# Sequence edits to a nanobody against a putative pre-16S rRNA nuclease

The target was a putative pre-16S rRNA nuclease from a Chloroflexota bacterium, and the binder was a nanobody of 114 residues. All structures and binding outcomes below were computed, not measured; they are plausible, but remain predictions. Residues are numbered sequentially along each chain as shown.

Target sequence: MRWLAVDPGDTYIGLAVSDPTGTVVRPLATLKHDSYAASAAKILKAAEEQLAQGIIVGLPLDEEGAVGPQARKASRLAEALRAVSALTIVLHDESLSSREAHRLRRAAGKKKRPRNNTEHAQAAAVILQSYLDEHTPTPTAR

Starting nanobody: QVQLVESGGGLVQVGGSLRLSCVVSGSTISRKSIGWYRQAPGKRREMVADIFSANLTNYAGSVKGRFTISRDNAKKTSYLQMNNVKPEDTGVYYCRLSRYRTYWGQGTQVTVSS

This is the structural model for those sequences.
């Protein structure tokens, strides 16, 4: 199943896509956020062009796992997508990808620098990889 | 030790209803995602429903409108209300609790017969 993943930033939205088997992940693009309805339409167009069968929206819970302002924005984007699409739309808890993402974010350090287009799309790829890792594991660990 | 115990599975007729419960011990469920997954024989485990908080839920398209997930944090319990069940809903249903570490229950069998 091919997935399109969404990093729901305030100003920019990152996109990533899987291959048809849902095994290989690549960054795709960055979109400028507009209204939720307009941004949802752009995301659906990208999903259609990629032949995606489902959309994953990152859910950025706060450090205690609670729903904060960023998570509410992600929820509003998912609602907008669901309103205009029959595709499966999944909110995915980003905390499960946090070890790799934290390492990358800590390496970026104390610079107060806006993400460039590559960084937004890369964040979406991390979200997508996290989702695929959770949904393909065996039930028993050795 | 965190343990998840599913219950409420069994045989149900097409169009019928069933309510699954997942009780968590050894942890609170507040601030954690809890969800239901299912696996039919010869198929991959798939998400059925997830709940992050009272207002944030996910449903597989195949169950939307028929199944309802809920949680009771005080009782450390999640419920899956299955209405208008179909033969495709047959499988082992697993409870999942996650934040930083993922925990799975042992599963409960649901069998839909015509």

In the starting model, binder CDR2 lay against a largely apolar patch of the target. F52 packed on L59, L91 and D93, and L56 on V67. N58 hydrogen-bonded to R82 and to the backbone of L91, and also packed on V90 and L91. In CDR3, R96 formed a salt bridge with target E134, and the side chain of R99 hydrogen-bonded to the backbone of D62 and E63. R31 in CDR1 packed on G65. From the framework, Y37 hydrogen-bonded to and packed on H135, while R45 packed on P139. This design was the first current lead.

## 1. Y100F

Binding to the target was examined for the Y100F mutant, and the predicted result was parity with the current lead. The edit removed a hydroxyl from a CDR3 ring. Before and after, the residue made only slight contact with target E63, S95 and L96, so the hydroxyl probably contributed little in this pose. Elsewhere, binder R45 gained packing on P137, with no visible benefit. The edit was not carried forward.

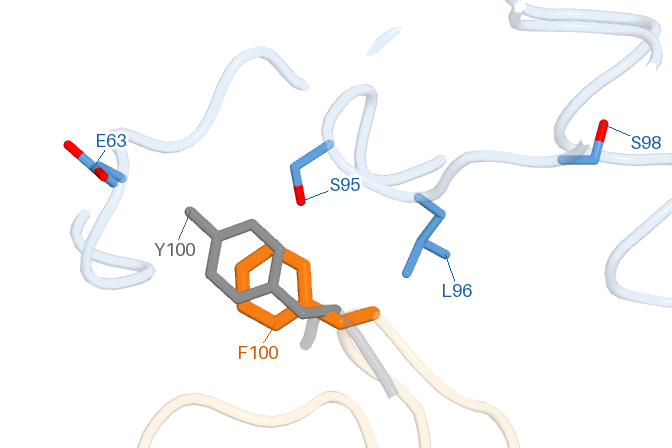
Close-up of Y100F (old side chain gray, new one orange, target residues blue), with target residues E63, S95, L96 and S98. Here and below, any dashes link polar atoms that lie close in one sampled model; the text goes by what most predictions agree on, which may be fewer bonds.

## 2. L56N/R96H

Grafting L56N/R96H onto the current lead was predicted to loosen its grip on the target by a large margin. L56, in CDR2, had packed on target V67, and R96, in CDR3, had paired with E134. The modelled mutant had no dependable placement, so its new contacts cannot be read. Asparagine is a poor substitute for an apolar side chain, and histidine carries a weaker positive charge than arginine; either change may have contributed, and the pair does not separate them. Neither edit was kept.

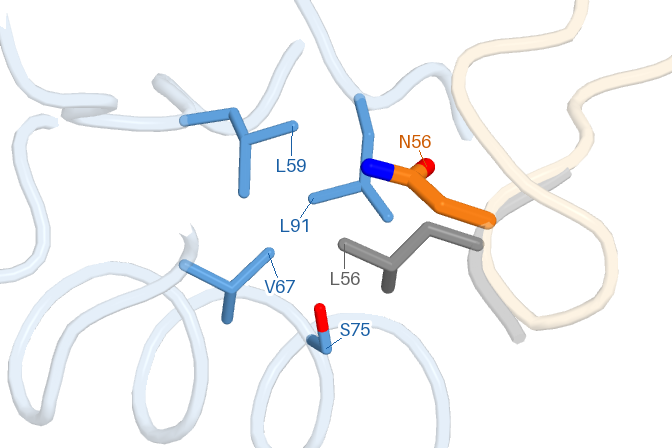
Close-up of L56N, with target residues L59, V67, S75 and L91.

## 3. N58F

What was modelled in this case was N58F, and it appeared to enhance predicted binding to the target by a large margin. N58, in CDR2, gave up its hydrogen bonds to R82 and to the backbone of L91. In exchange, F58 packed on A78, E79, R82, I89, V90 and L91. The likely reason is that a large apolar ring suits this mostly apolar surface better than a small amide. The pose also shifted: binder R44 now packed on M1, M47 on V90, and the S53 side chain hydrogen-bonded to the backbone of G65. N58F was carried forward into the new current lead.

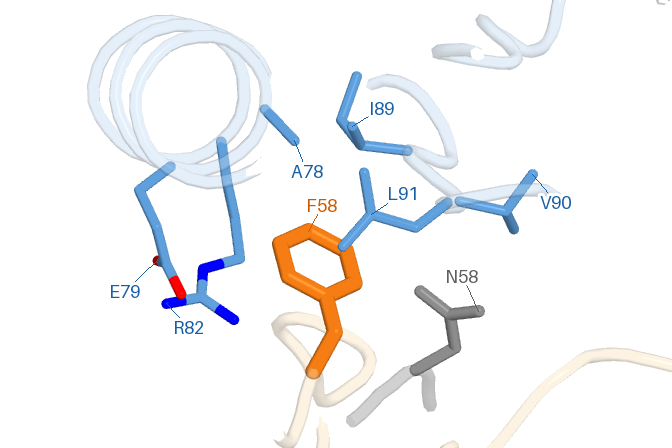
Close-up of N58F, with target residues A78, E79, R82, I89, V90 and L91.

## 4. A54D/F58D

According to the prediction, the A54D/F58D mutant bound the target far worse than the current lead. Both positions are in CDR2. A54 had packed on target V67, and F58 on the patch from A78 to L91. No reliable arrangement emerged for either aspartate. Placing two negative charges where apolar side chains had been buried probably carried a cost, although the shares of the two edits cannot be told apart here. Both were dropped.

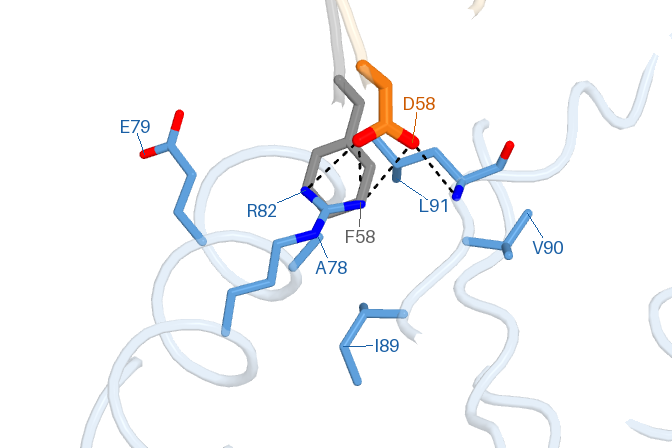
Close-up of F58D, with target residues A78, E79, R82, I89, V90 and L91.

## 5. T102R

With T102R, the predicted hold of the binder on the target loosened. T102, near the end of CDR3, had made only marginal contact with E134. R102 reached much more: it hydrogen-bonded to T136 and to the backbone of T136 and P137, and packed on T136 and T138. R96 also gained a hydrogen bond to the backbone of E134, and R101 packed on that residue. But the pose shifted, and R99 lost its hydrogen bonds to the backbone of D62 and E63, while R44 lost M1. The new contacts possibly did not repay those losses. The edit was not retained.

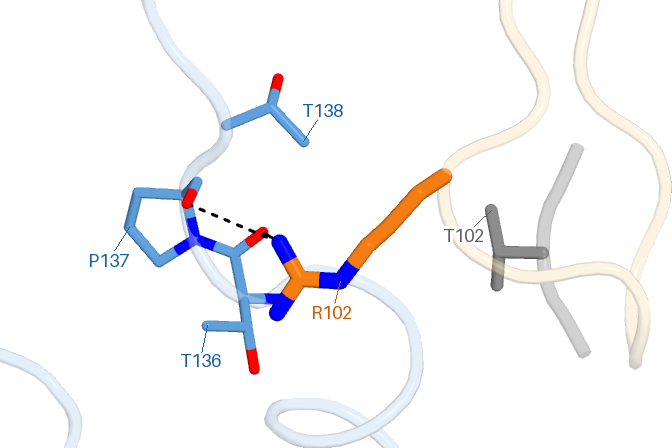
Close-up of T102R, with the old binder laid onto the new pose and target residues T136, P137 and T138.

## 6. F52W

Binding to the target was examined for the F52W mutant, and the predicted result was a loss relative to the current lead. In CDR2, W52 still packed on target L59 and L91, just as F52 had. S53 gained a hydrogen bond to the backbone of V67, but neighboring A54 lost its packing on that residue. The bulkier indole may have been slightly too large for the space, though the contacts give only a weak explanation. F52 stayed.

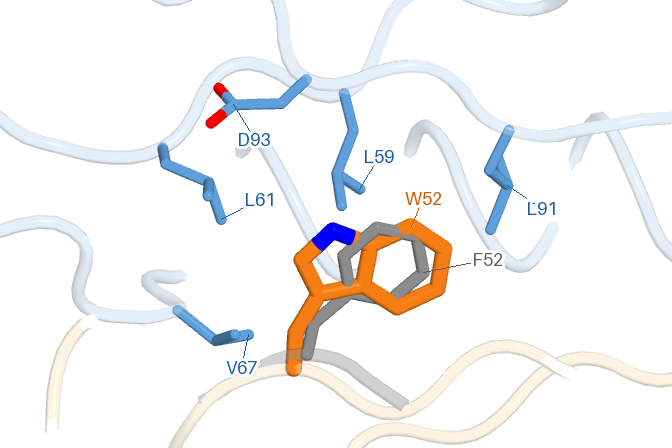
Close-up of F52W, with target residues L59, L61, V67, L91 and D93.

## 7. A54Y

Grafting A54Y onto the current lead was predicted to loosen its grip on the target. The small A54 of CDR2 had packed on V67; the much larger Y54 packed on neighboring A66 instead. S53 again gained a hydrogen bond to the backbone of V67, as in the preceding mutant, without a better outcome. Bulk at this position probably disturbed a close fit. Alanine was retained.

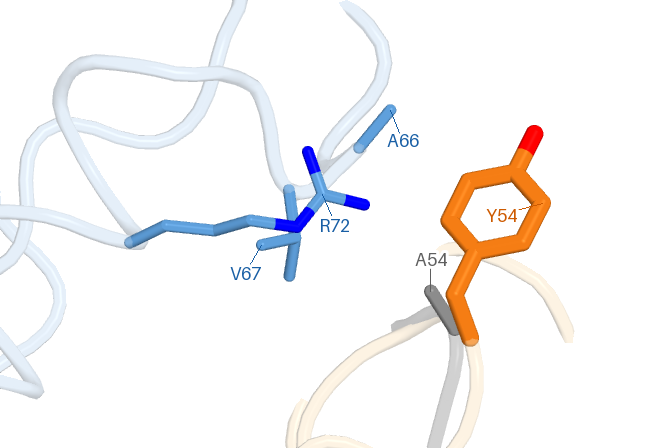
Close-up of A54Y, with target residues A66, V67 and R72.

## 8. Y59A/R101G

What was modelled in this case was Y59A/R101G, and it appeared to enhance predicted binding to the target. Residue 59, in CDR2, hydrogen-bonded to target R82 through its own backbone, so this contact survived the loss of the tyrosine side chain. R101, in CDR3, had made slight contact with L96 and R142; G101 kept only the touch on L96. Removing a positive charge from near R142 may have helped, but the edits came together and the gain cannot be assigned to either. Both were carried forward into the new current lead.

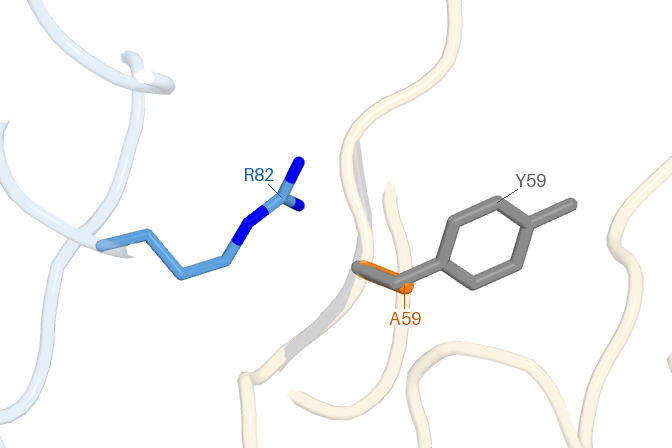
Close-up of Y59A, with target residue R82.

## 9. R31M/R99L

According to the prediction, the R31M/R99L mutant bound the target far worse than the current lead. By this stage R31, in CDR1, packed on E64 and formed a salt bridge with it. R99, in CDR3, hydrogen-bonded to S95 and to the backbone of D62 and E63, formed a salt bridge with D93, and packed on E63 and G65. Methionine and leucine cannot replace these charged interactions, which probably explains the loss, and the model offered no trustworthy pose. How much each edit cost is unresolved. Both arginines were kept.

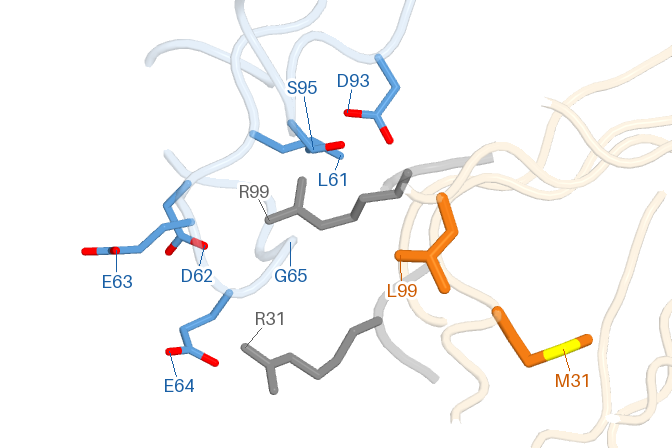
Close-up of R31M/R99L, with the mutant laid onto the earlier design's pose and target residues L61, D62, E63, E64, G65, D93 and S95.

## 10. F58Y/R99V

With F58Y/R99V, the predicted hold of the binder on the target loosened greatly. F58 had packed on A78, E79, R82, I89 and L91, and R99 had made the polar network around D62, E63, D93 and S95. The mutant's position on the target was left uncertain. Valine is uncharged and too short to stand in for arginine, a probable part of the loss, but the added hydroxyl at position 58 could also have mattered. Neither edit was adopted.

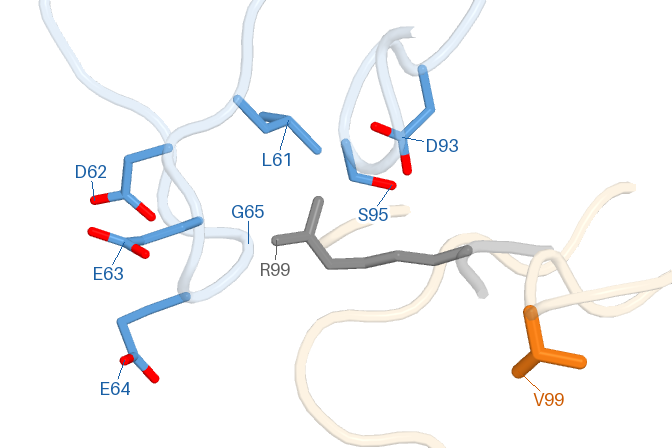
Close-up of R99V, with the mutant laid onto the earlier design's pose and target residues L61, D62, E63, E64, G65, D93 and S95.

## 11. F58K

Binding to the target was examined for the F58K mutant, and the predicted result was a large loss relative to the current lead. This single edit replaced the CDR2 ring that packed on A78, E79, R82, I89 and L91 with a flexible, positively charged chain. No confident contacts could be assigned afterward. Lysine would bring its charge to an apolar patch beside the like-charged R82, a plausible reason for the drop. F58 remained.

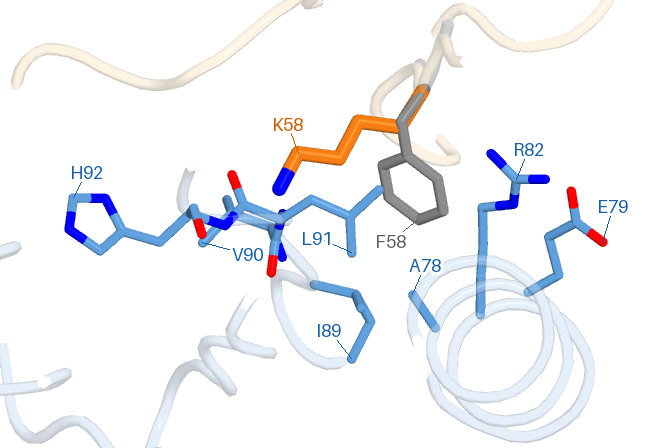
Close-up of F58K, with the mutant laid onto the earlier design's pose and target residues A78, E79, R82, I89, V90, L91 and H92.

## 12. S33N

Grafting S33N onto the current lead was predicted to improve its grip on the target. In CDR1, S33 had hydrogen-bonded to target D93, and N33 did the same. Both side chains are small, polar and uncharged, and the listed contacts do not account for the gain. S33N was carried forward into the new current lead.

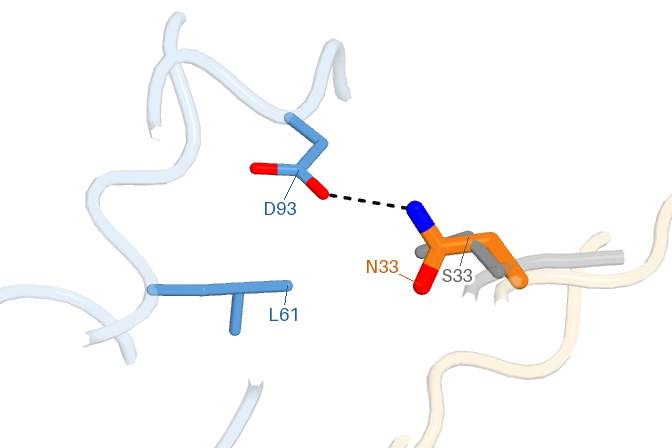
Close-up of S33N, with target residues L61 and D93.

## 13. F58V/R96S

What was modelled in this case was F58V/R96S, and it appeared to impair predicted binding to the target severely. Valine is apolar but much smaller than the CDR2 phenylalanine, and has no ring to cover the patch from A78 to L91. Serine, in CDR3, cannot form the salt bridge that R96 made with E134. Either loss could have weakened the interface, and no firm pose was available to divide the blame. Both edits were rejected.

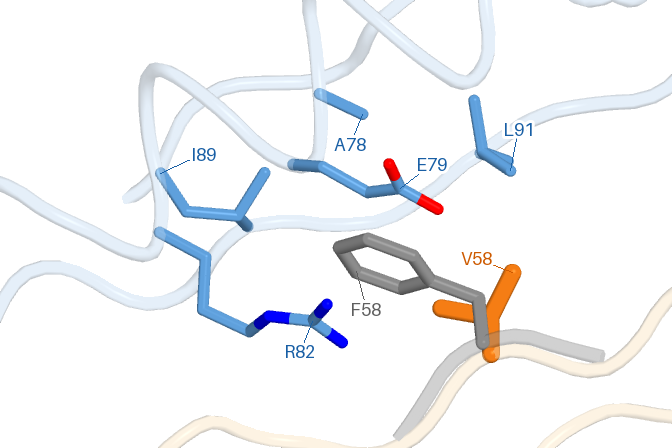
Close-up of F58V, with the mutant laid onto the earlier design's pose and target residues A78, E79, R82, I89 and L91.

## 14. F58Y

According to the prediction, the F58Y mutant bound the target far worse than the current lead. Here the pose was readable. Y58 still packed on A78, R82 and L91, and gained hydrogen bonds to R82 and to the backbone of I89. It lost its packing on E79 and I89, while L56 lost S75 and K64 lost its packing on R82. The added hydroxyl probably suited this apolar site poorly, and the new hydrogen bonds did not compensate. F58 was kept.

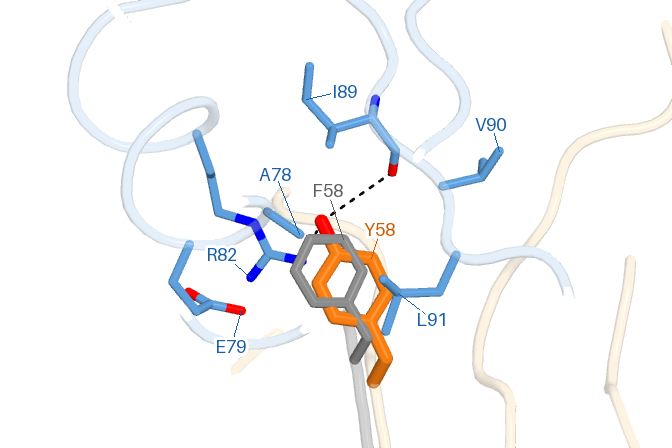
Close-up of F58Y, with target residues A78, E79, R82, I89, V90 and L91.

## 15. R96T

With R96T, the predicted hold of the binder on the target loosened greatly. This edit tested position 96 of CDR3 alone. R96 had formed a salt bridge with E134; threonine is shorter and uncharged, so it could not keep that pairing, which is the likely source of the loss. The mutant's pose was too uncertain to show what replaced it. Arginine stayed.

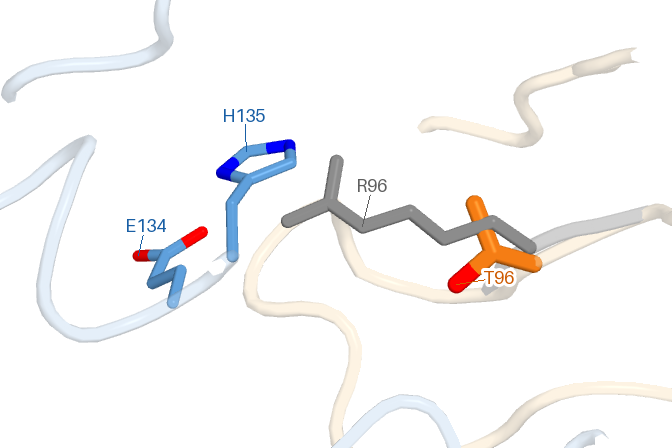
Close-up of R96T, with the mutant laid onto the earlier design's pose and target residues E134 and H135.

## 16. F58D

Binding to the target was examined for the F58D mutant, and the predicted result was a large loss relative to the current lead. D58 formed a salt bridge with R82, but its packing shrank to L91 alone. F52 gained packing on L61, and the backbone of A54 hydrogen-bonded to that of G65. Against this, L56 lost S75 and A59 lost its backbone hydrogen bond to R82. One favorable charge pair probably could not replace the broad apolar contact of the ring. The edit was not carried forward.

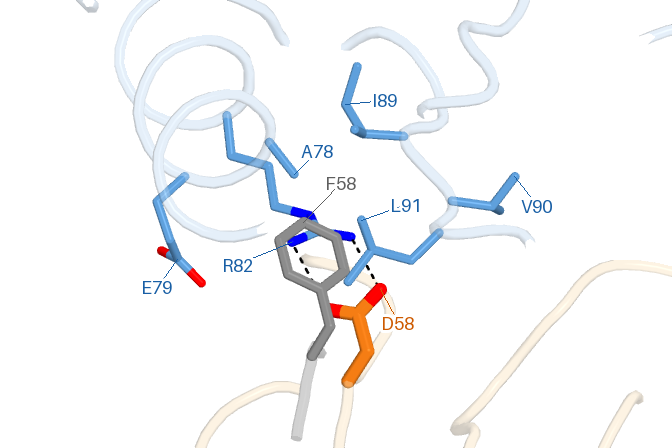
Close-up of F58D, with target residues A78, E79, R82, I89, V90 and L91.

## The overall best design

The best design was the lead set by S33N. It combined S33N, N58F, Y59A and R101G, and was predicted to bind far better than the starting nanobody.

Final nanobody: QVQLVESGGGLVQVGGSLRLSCVVSGSTISRKNIGWYRQAPGKRREMVADIFSANLTFAAGSVKGRFTISRDNAKKTSYLQMNNVKPEDTGVYYCRLSRYGTYWGQGTQVTVSS

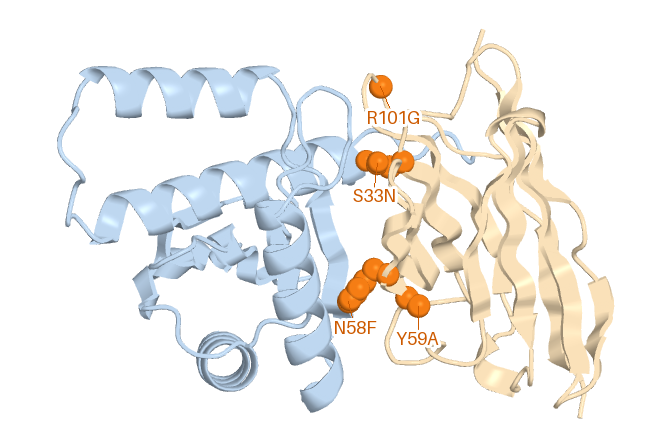
The whole final complex, with the target pale blue, the binder pale orange, and the side chains that differ from the start shown as orange spheres.

## What this target wants from a binder

The predictions favor a large, purely apolar aromatic side chain at binder position 58, facing A78, E79, R82, I89 and L91. Phenylalanine was much better than asparagine there, and tyrosine, lysine and aspartate each failed badly as single edits. Valine also appeared in a poor mutant, but only alongside R96S. Hydrogen bonds or a salt bridge to R82 did not make up for lost packing.

Around that ring, the predictions favor phenylalanine at 52 over tryptophan, and small alanine at 54 over tyrosine. An apolar residue at 56, against L59, V67 and S75, looks sensible, but its only replacement was tested together with R96H.

The acidic parts of the target call for positive charge. Arginine at 96, opposite E134, has the clearest support, since threonine alone was costly. Arginine at 99, near D62, E63, D93 and S95, and at 31, near E64, are also favored, though less certainly, because their replacements came only in pairs. Asparagine at 33, facing D93, was preferred to serine for reasons the contacts do not show.

Some positions seem more permissive. Phenylalanine matched tyrosine at 100 in the starting pose, and the alanine at 59 and glycine at 101 were beneficial as a pair. What the predictions advise against is polar or charged groups at 58, extra bulk at 52 or 54, and new contacts, such as those of R102, that come with the loss of established ones.